# Nanobody swaps against a bacterial ankyrin repeat protein

The starting design was a 117-residue nanobody (VHH) that sat with all three binding loops, CDR1 to CDR3, against a bacterial ankyrin repeat domain-containing protein. The complexes described here were modelled, and the binding outcomes were predicted from them rather than measured.

Target sequence: MQNRELPPPIDPAVVREYVLNAHGDLARVEQLIAQEPRLVNAVWDWGGGDWESGLGAAAHTGRKEIARFLLAHGARIDLFAAAMLDQLEIVRATLEAFPSALHVPGPHGIPLLAHAKIGGADSVVAHLEALLSREEQ

Starting nanobody: QVQLAESGGGLVQPGGSLRLSCSASGGTLLLIAMGWYRQAPGKQRELVASIYMYNGKVTNYADSVKGRFTISRDNVEKRVYLEMNNLKPEDTAVYYCNARVGRVNYWGQGTQVTVSS

Folding the sequences together gives this model.
């Protein structure tokens, strides 16, 4: 039986820098991914269970160019990035299957609707507002 | 820790205008949103307006101020402004700056706005 040793974990300081810069610095994100492609799905815990991926950072800040770059490099799509990018069919199907996801916040406690708004995602905003309005009745 | 510096309150006649300003300093790395809440005597603190610092087009307003108040921000200076127009006596309150950093909310000391003849 043959074991292969994995490389050491990526330096936490590098993970933190990557996630931080995914909020708005495409050039730095490009540099970090070029140097270490395995960062693309890295996630940082800001404390208190406030977990954030690079794609998550781009999603709540409305940085479509960063989000698309990360997706092109293997980032795993999630509901919040889909909402920001106006991917209505993804959002609709997810909420049909898991209705409680409407109220699960993203990084920093930011609501799903806020992600859609920051992305100018008119189709998703209309859909989410309709769902929220029905709950008020 | 985050420190908030507020300015711009005062006494104004009905129909008048005021501009509130608030700046955030200190640990502002994850500054998500800033905004204004108000509290009149005997009442609970209520949201007036908020704005996302990363995208100034994402705003939220209390129904009672829509069309009269405008919130804006400068994310480089970590500053938020509230333009209050067509002020009414019911707008009289202490106005508190709020900053959301990660999951934590920080509050200013408050500035008095009085709308009276």
């Amino acid at each position: 039986m043959q074991n292969r040793e994995l490389p050491p974990p990526i330096d936490p300081a590098v993970v933190r820098e990557y996630v931080l810069n995914a909020h708005g610095d495409l050039a730095r994100v490009e540099q970090l991914i070029a140097q270490e492609p395995r960062l693309v799905n890295a996630v940082w815990d800001w404390g208190g269970g406030d977990w954030e991926s690079g794609l998550g950072a781009a999603a709540h800040t409305g940085r479509k160019e960063i989000a698309r770059f990360l997706l092109a490099h293997g980032a795993r799509i999630d509901l919040f990035a889909a909402a920001m990018l106006d991917q209505l069919e993804i959002v609709r199907a997810t909420l049909e299957a898991f209705p409680s996801a409407l109220h699960v916040p993203g990084p920093h406690g930011i609501p799903l609707l806020a992600h859609a708004k920051i992305g100018g995602a008119d189709s998703v905003v209309a859909h989410l507002e309709a769902l929220l309005s029905r709950e008020e009745q | 820790q985050v420190q908030l510096a507020e300015s711009g309150g005062g006494l104004v006649q009905p129909g008048g205008s005021l501009r509130l300003s608030c700046s955030a300093s200190g640990g502002t790395l994850l500054l998500i949103a800033m905004g204004w809440y108000r509290q009149a005597p005997g009442k609970q603190r209520e949201l007036v307006a908020s704005i996302y610092m990363y995208n100034g087009k994402v705003t939220n307003y209390a129904d009672s101020v829509k069309g009269r108040f405008t919130i804006s921000r400068d994310n480089v200076e970590k500053r938020v402004y509230l333009e209050m127009n067509n002020l009414k006596p019911e707008d009289t309150a202490v106005y508190y700056c709020n900053a959301r950093v990660g999951r934590v909310n920080y509050w200013g000391q408050g500035t008095q706005v009085t709308v009276s003849s």

Residues are numbered sequentially along each chain, not by an antibody scheme. In CDR1, Leu29 lay against the target's Leu20 and Trp46, Leu30 against its Trp46 and His108, and Ile32 against its His108 and Ile110. In CDR2, Tyr52, Asn55 and Val58 gathered around Ile118 on a target helix, while Tyr54 touched the target's His23 and Thr61. In CDR3, Arg100 hydrogen-bonded to the backbone of His108 in a target loop, and Arg103 rested on the target's Asp50 and His108.

## Candidate 1: R100K

This swap replaced CDR3's Arg100, which hydrogen-bonded to the target's His108 backbone, with lysine. The model suggested that R100K left affinity higher than before, and it was carried forward.

Lys100 kept the hydrogen bond and also settled against His108, while the binder's Tyr52 gained contact with the target's His60. Lysine retains the positive charge with a smaller end group, which may have fitted more closely beside the loop.

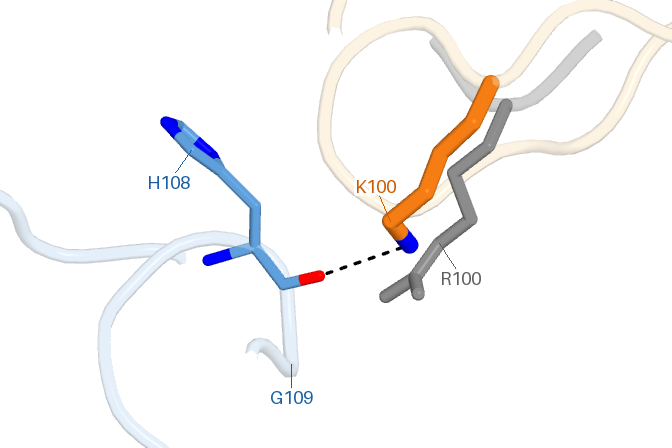
R100K beside the target's His108 and Gly109, with the old side chain in gray, the new one in orange and target residues in blue. Only one of the repeated predictions is pictured each time, with dashes for its possible hydrogen bonds; the text follows the consensus of the predictions, so the two can differ.

## Candidate 2: Y52I

Isoleucine replaced CDR2's Tyr52, which hydrogen-bonded to the backbone and side chain of the target's His60 and lay against His60, Ile110 and Ile118. Judged against the best design so far, the variant's predicted hold was far looser, so Tyr52 stayed.

The model could not place this nanobody reliably. Isoleucine is shorter and has neither ring nor hydroxyl, so it probably could not reproduce tyrosine's fit.

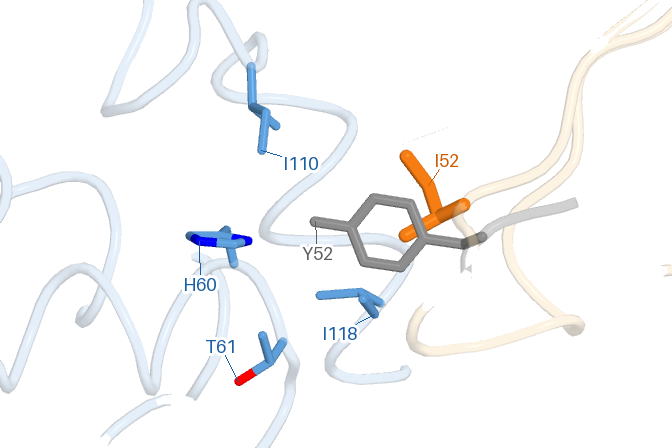
Y52I with the target's His60, Thr61, Ile110 and Ile118.

## Candidate 3: R103Y

Arg103 in CDR3, which formed a salt bridge with the target's Asp50 and touched His108, became tyrosine. Relative to the best design so far, R103Y made the modelled interaction weaker, and it was dropped.

No dependable arrangement of the complex emerged. A neutral ring cannot pair charges with aspartate, making the loss of that attraction a plausible cause.

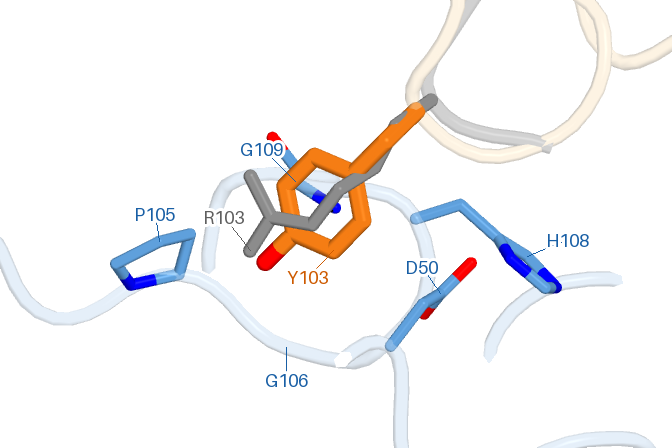
R103Y near the target's Asp50, Pro105, Gly106, His108 and Gly109.

## Candidate 4: G102K

Lysine took the place of CDR3's Gly102, which only grazed the target's Asp50 and His108. The model put affinity higher than before, and G102K joined R100K in the best design so far.

Lys102 lay against the target's Trp46 and His108. Elsewhere, the binder's Leu30 gained contact with target Leu20 and its Val58 with target Lys117, while its Tyr54 lost target His23. The benefit probably came from lysine's long hydrocarbon stem covering aromatic surface that glycine could not reach.

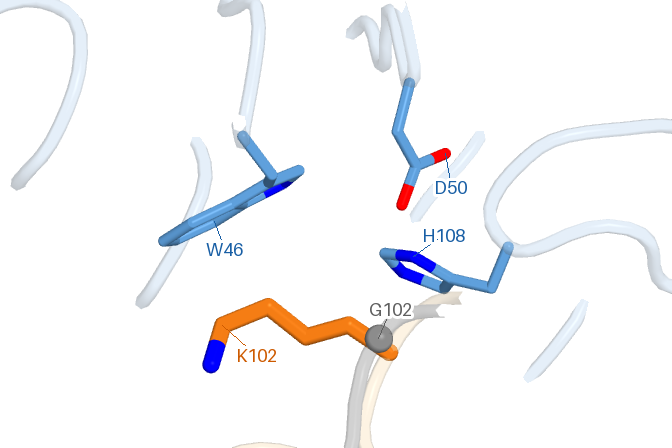
G102K with the target's Trp46, Asp50 and His108.

## Candidate 5: Y52K and V58M

Two CDR2 residues changed together. Tyr52, which hydrogen-bonded to the target's His60 and touched His60, Ile110 and Ile118, became lysine. Val58, which rested on the target's Lys117 and Ile118, became methionine. The variant's computed hold was much looser than that of the best design so far, and neither swap was kept.

Its position on the target was uncertain. A charge beside the target's isoleucines could have been costly, as could a longer side chain at position 58, but the two effects were not separated.

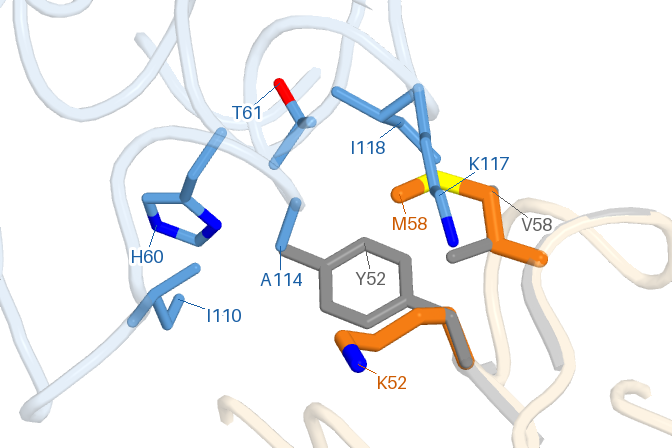
Y52K and V58M laid onto the earlier design's pose, with the target's His60, Thr61, Ile110, Ala114, Lys117 and Ile118.

## Candidate 6: L30I and Y54V

Isoleucine replaced CDR1's Leu30, which touched the target's Leu20, His23 and Trp46, and valine replaced CDR2's Tyr54, which touched the target's Thr61. Together the swaps made the predicted interaction stronger than in the best design so far, and both were carried forward.

Ile30 kept leucine's partners and added the target's His108, while Val54 stayed on Thr61. The binder's Tyr52 gained contact with target Ala114, and its Asn55 gained a hydrogen bond to the backbone of target Ile118. Different branching at position 30 and less bulk at 54 may have let the loops seat more closely, though this candidate alone could not credit either swap.

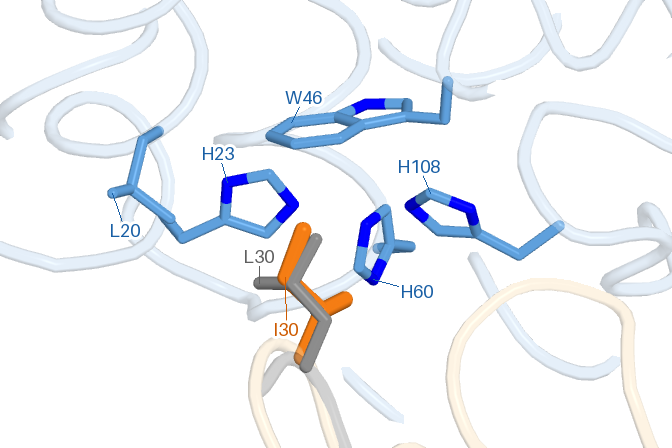
L30I among the target's Leu20, His23, Trp46, His60 and His108.

## Candidate 7: V58T

Val58 in CDR2, lying against the target's Lys117 and Ile118, became threonine. The model suggested that V58T left affinity far lower than before, so valine was retained.

Thr58 made only glancing contact with those residues. The binder's Asn55 lost its hydrogen bond to the Ile118 backbone and simply leaned on that residue instead. Threonine has nearly valine's shape but trades a methyl for a hydroxyl, which probably suited this nonpolar contact poorly.

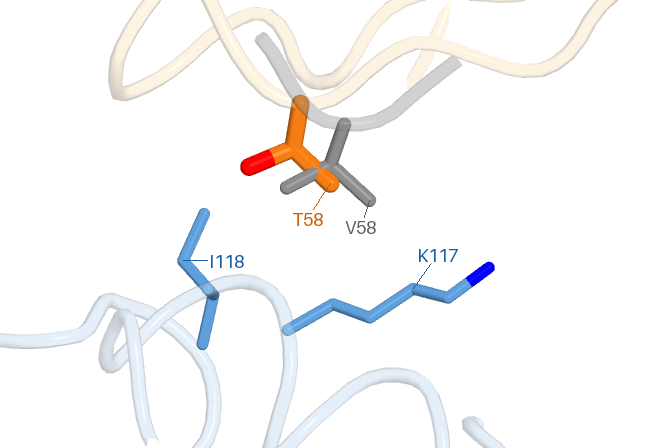
V58T beside the target's Lys117 and Ile118.

## Candidate 8: L29E

Glutamate replaced CDR1's Leu29, which by then touched only the target's Leu20. Judged against the best design so far, the variant's modelled hold was firmer, and L29E was kept.

Glu29 preserved the Leu20 contact and formed a salt bridge with the target's Arg16. Its carbon stem apparently did leucine's job while its carboxylate paired with a nearby positive charge.

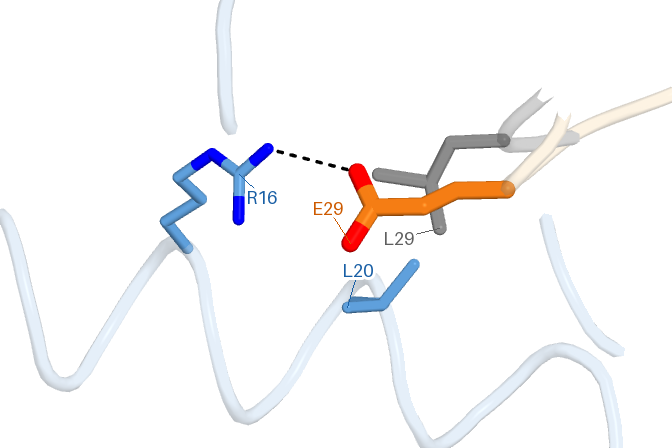
L29E with the target's Arg16 and Leu20.

## Candidate 9: E29W and I32Y

Both swaps lay in CDR1. Tryptophan replaced Glu29, which paired with the target's Arg16 and touched Leu20, and tyrosine replaced Ile32, which lay against the target's His108 and Ile110. Relative to the best design so far, the pair made the predicted interaction far weaker, and both were discarded.

The model found no convincing way to seat this variant. Losing the salt bridge or crowding the loop with large rings could explain that, but neither swap was tested alone.

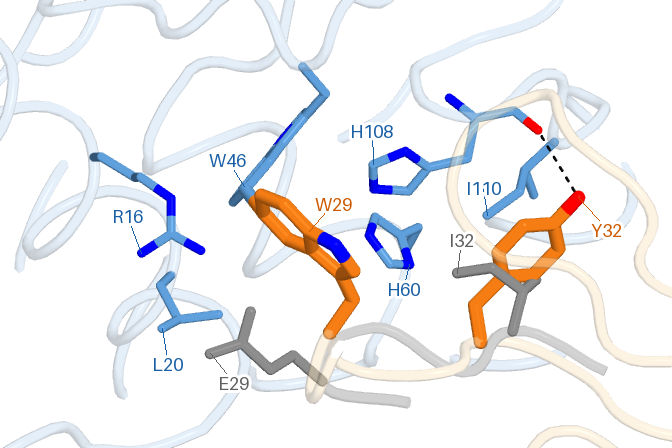
E29W and I32Y with the target's Arg16, Leu20, Trp46, His60, His108 and Ile110.

## Candidate 10: N55Y

Asn55 in CDR2, which hydrogen-bonded to the backbone of the target's Ile118, became tyrosine. According to the model, N55Y left affinity much lower than before, and Asn55 stayed.

Tyr55 had no consistent contact with the target. Asparagine's short amide could reach the backbone, whereas the long, rigid ring probably could not fit in its place.

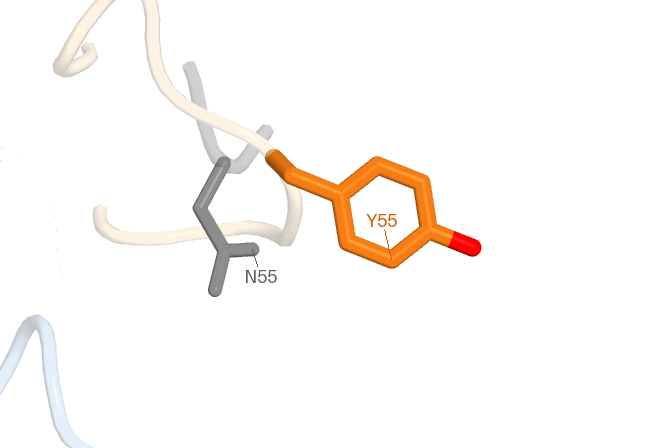
N55Y with the old binder laid onto the new pose and no target residue close enough to be drawn.

## Candidate 11: Y52W

Tryptophan replaced CDR2's Tyr52, which at this stage rested on the target's Ala114 and Ile118. Against the best design so far, the variant's computed hold was far looser, so the swap was dropped.

Trp52 kept both partners and added the target's Ile110, so the contacts did not explain the result. The larger ring may have fitted awkwardly, or tyrosine's hydroxyl may have mattered.

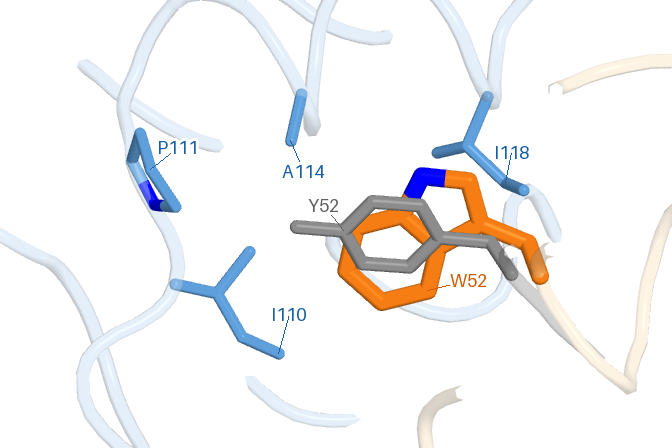
Y52W with the target's Ile110, Pro111, Ala114 and Ile118.

## Candidate 12: V54Y

This swap restored the starting tyrosine in place of CDR2's Val54, which touched the target's Thr61 and Ile118. V54Y made the predicted interaction weaker than in the best design so far, and valine remained.

Tyr54 touched Thr61 alone. The binder's Tyr52 also lost target Ala114, and its Val58 lost target Lys117, suggesting that the bulky ring disturbed the seating of CDR2. The reversal supported a contribution from valine in candidate 6, while leaving the effect of L30I unknown.

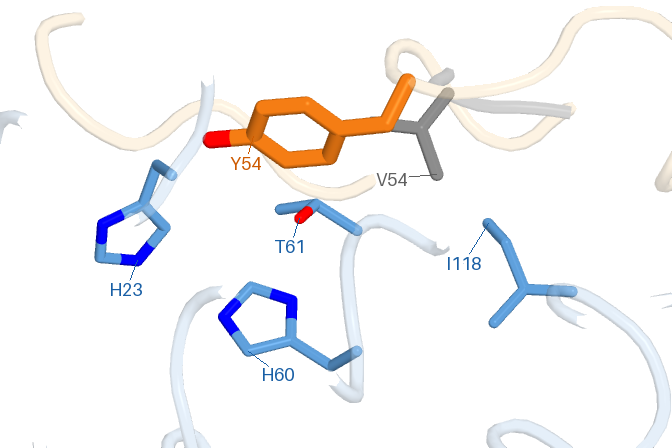
V54Y near the target's His23, His60, Thr61 and Ile118.

## Candidate 13: I30T and Y52D

Threonine replaced CDR1's Ile30, which sat among the target's Leu20, His23, Trp46 and His108. Aspartate replaced CDR2's Tyr52, which touched the target's Ala114 and Ile118. The model suggested that the pair left affinity far lower than before, and neither was kept.

The complex could not be modelled with confidence. Both swaps put smaller, more polar groups against largely nonpolar surfaces, so either could have been responsible.

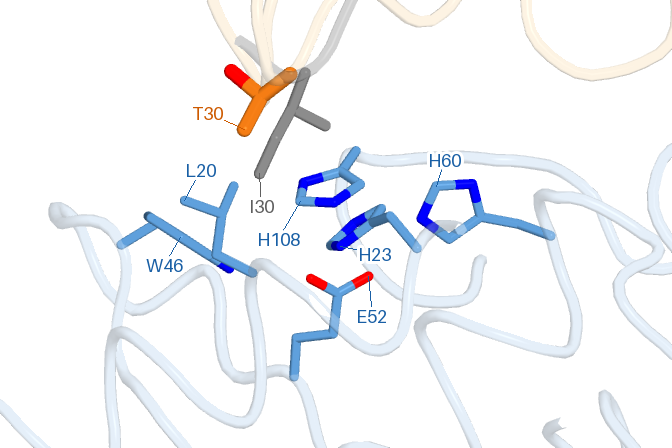
I30T, with the variant laid onto the earlier design's pose, among the target's Leu20, His23, Trp46, Glu52, His60 and His108.

## Candidate 14: I30W

Ile30 in CDR1, in contact with the target's Leu20, His23, Trp46 and His108, became tryptophan. Judged against the best design so far, the variant's predicted hold was much looser, and isoleucine stayed.

No trustworthy placement was found. The space among these target residues had accommodated leucine and isoleucine but was probably too small for a double ring.

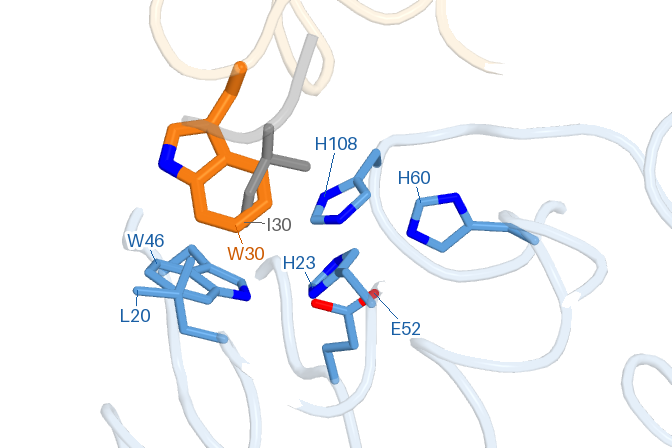
I30W with the target's Leu20, His23, Trp46, Glu52, His60 and His108.

## Candidate 15: Y52M

Methionine replaced CDR2's Tyr52, which lay on the target's Ala114 and Ile118. Relative to the best design so far, Y52M made the modelled interaction far weaker, and it was discarded.

Met52 touched only Ile118, and the binder's Val54 lost its own contact with that target residue. Taken with the isoleucine and tryptophan results, this suggested that the site depended on tyrosine's particular shape, and perhaps its hydroxyl, more than on hydrophobicity alone.

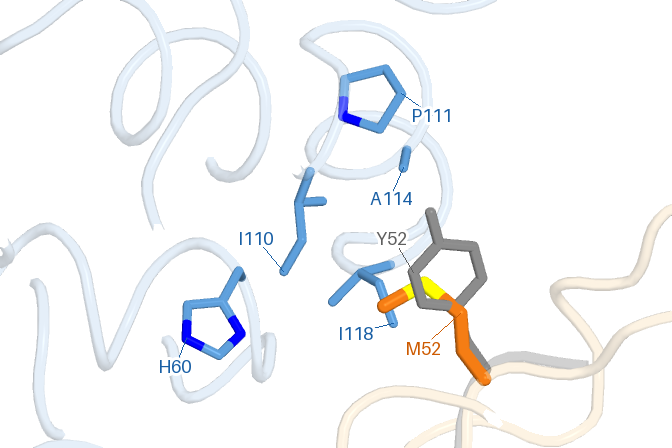
Y52M with the target's His60, Ile110, Pro111, Ala114 and Ile118.

## Candidate 16: I30T

Threonine replaced CDR1's Ile30, this time as the only swap, at its site among the target's Leu20, His23, Trp46 and His108. The model put affinity far lower than before, so Ile30 was retained.

The variant's binding position was unresolved. Threonine branches like isoleucine but is shorter and polar, so it probably filled the site poorly. I30T was thus enough to cause a large predicted loss like that in candidate 13, and the separate effect of Y52D remained unknown.

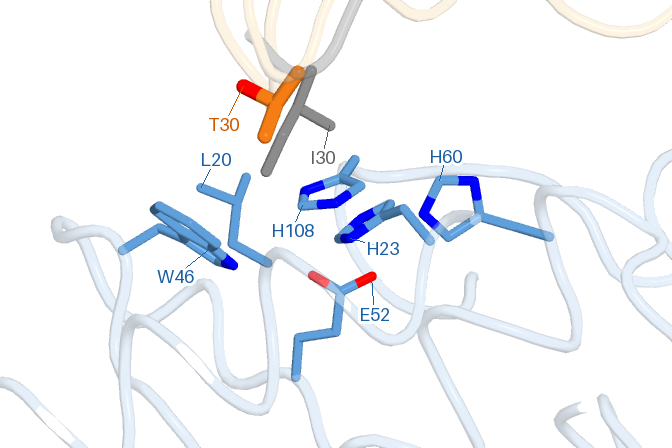
I30T among the target's Leu20, His23, Trp46, Glu52, His60 and His108.

## The final design

The overall best was candidate 8, which carried L29E, L30I, Y54V, R100K and G102K. Its predicted binding was far stronger than that of the starting design, and its interface was modelled with confidence.

Final nanobody: QVQLAESGGGLVQPGGSLRLSCSASGGTEILIAMGWYRQAPGKQRELVASIYMVNGKVTNYADSVKGRFTISRDNVEKRVYLEMNNLKPEDTAVYYCNAKVKRVNYWGQGTQVTVSS

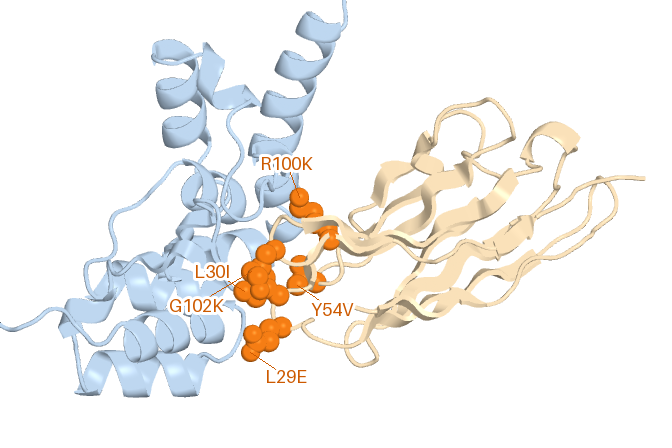
The whole final complex, with the target in pale blue, the binder in pale orange and the side chains that differ from the start as orange spheres.

## What this target wants from a binder

In CDR1, the predictions favored a medium-sized aliphatic residue at position 30, set among the target's Leu20, His23, Trp46 and His108, and glutamate at 29 to pair with the target's Arg16. The binder's Ile32 covered target His108 and Ile110, though it was never varied alone.

In CDR2, they favored a close fit around the target's Ile118: tyrosine at 52, compact nonpolar valines at 54 and 58, and asparagine at 55 for the backbone hydrogen bond. In CDR3, they favored long, positively charged side chains, with Lys100 bonding to the target's His108 backbone, Lys102 lying on its Trp46 and His108, and Arg103 beside its Asp50 and bonding to its Gly48 backbone.

The predictions argued against threonine at the nonpolar positions 30 and 58, against large rings at 30, 54, 55 and 103, and against replacing the binder's Tyr52, even with another hydrophobic or aromatic residue.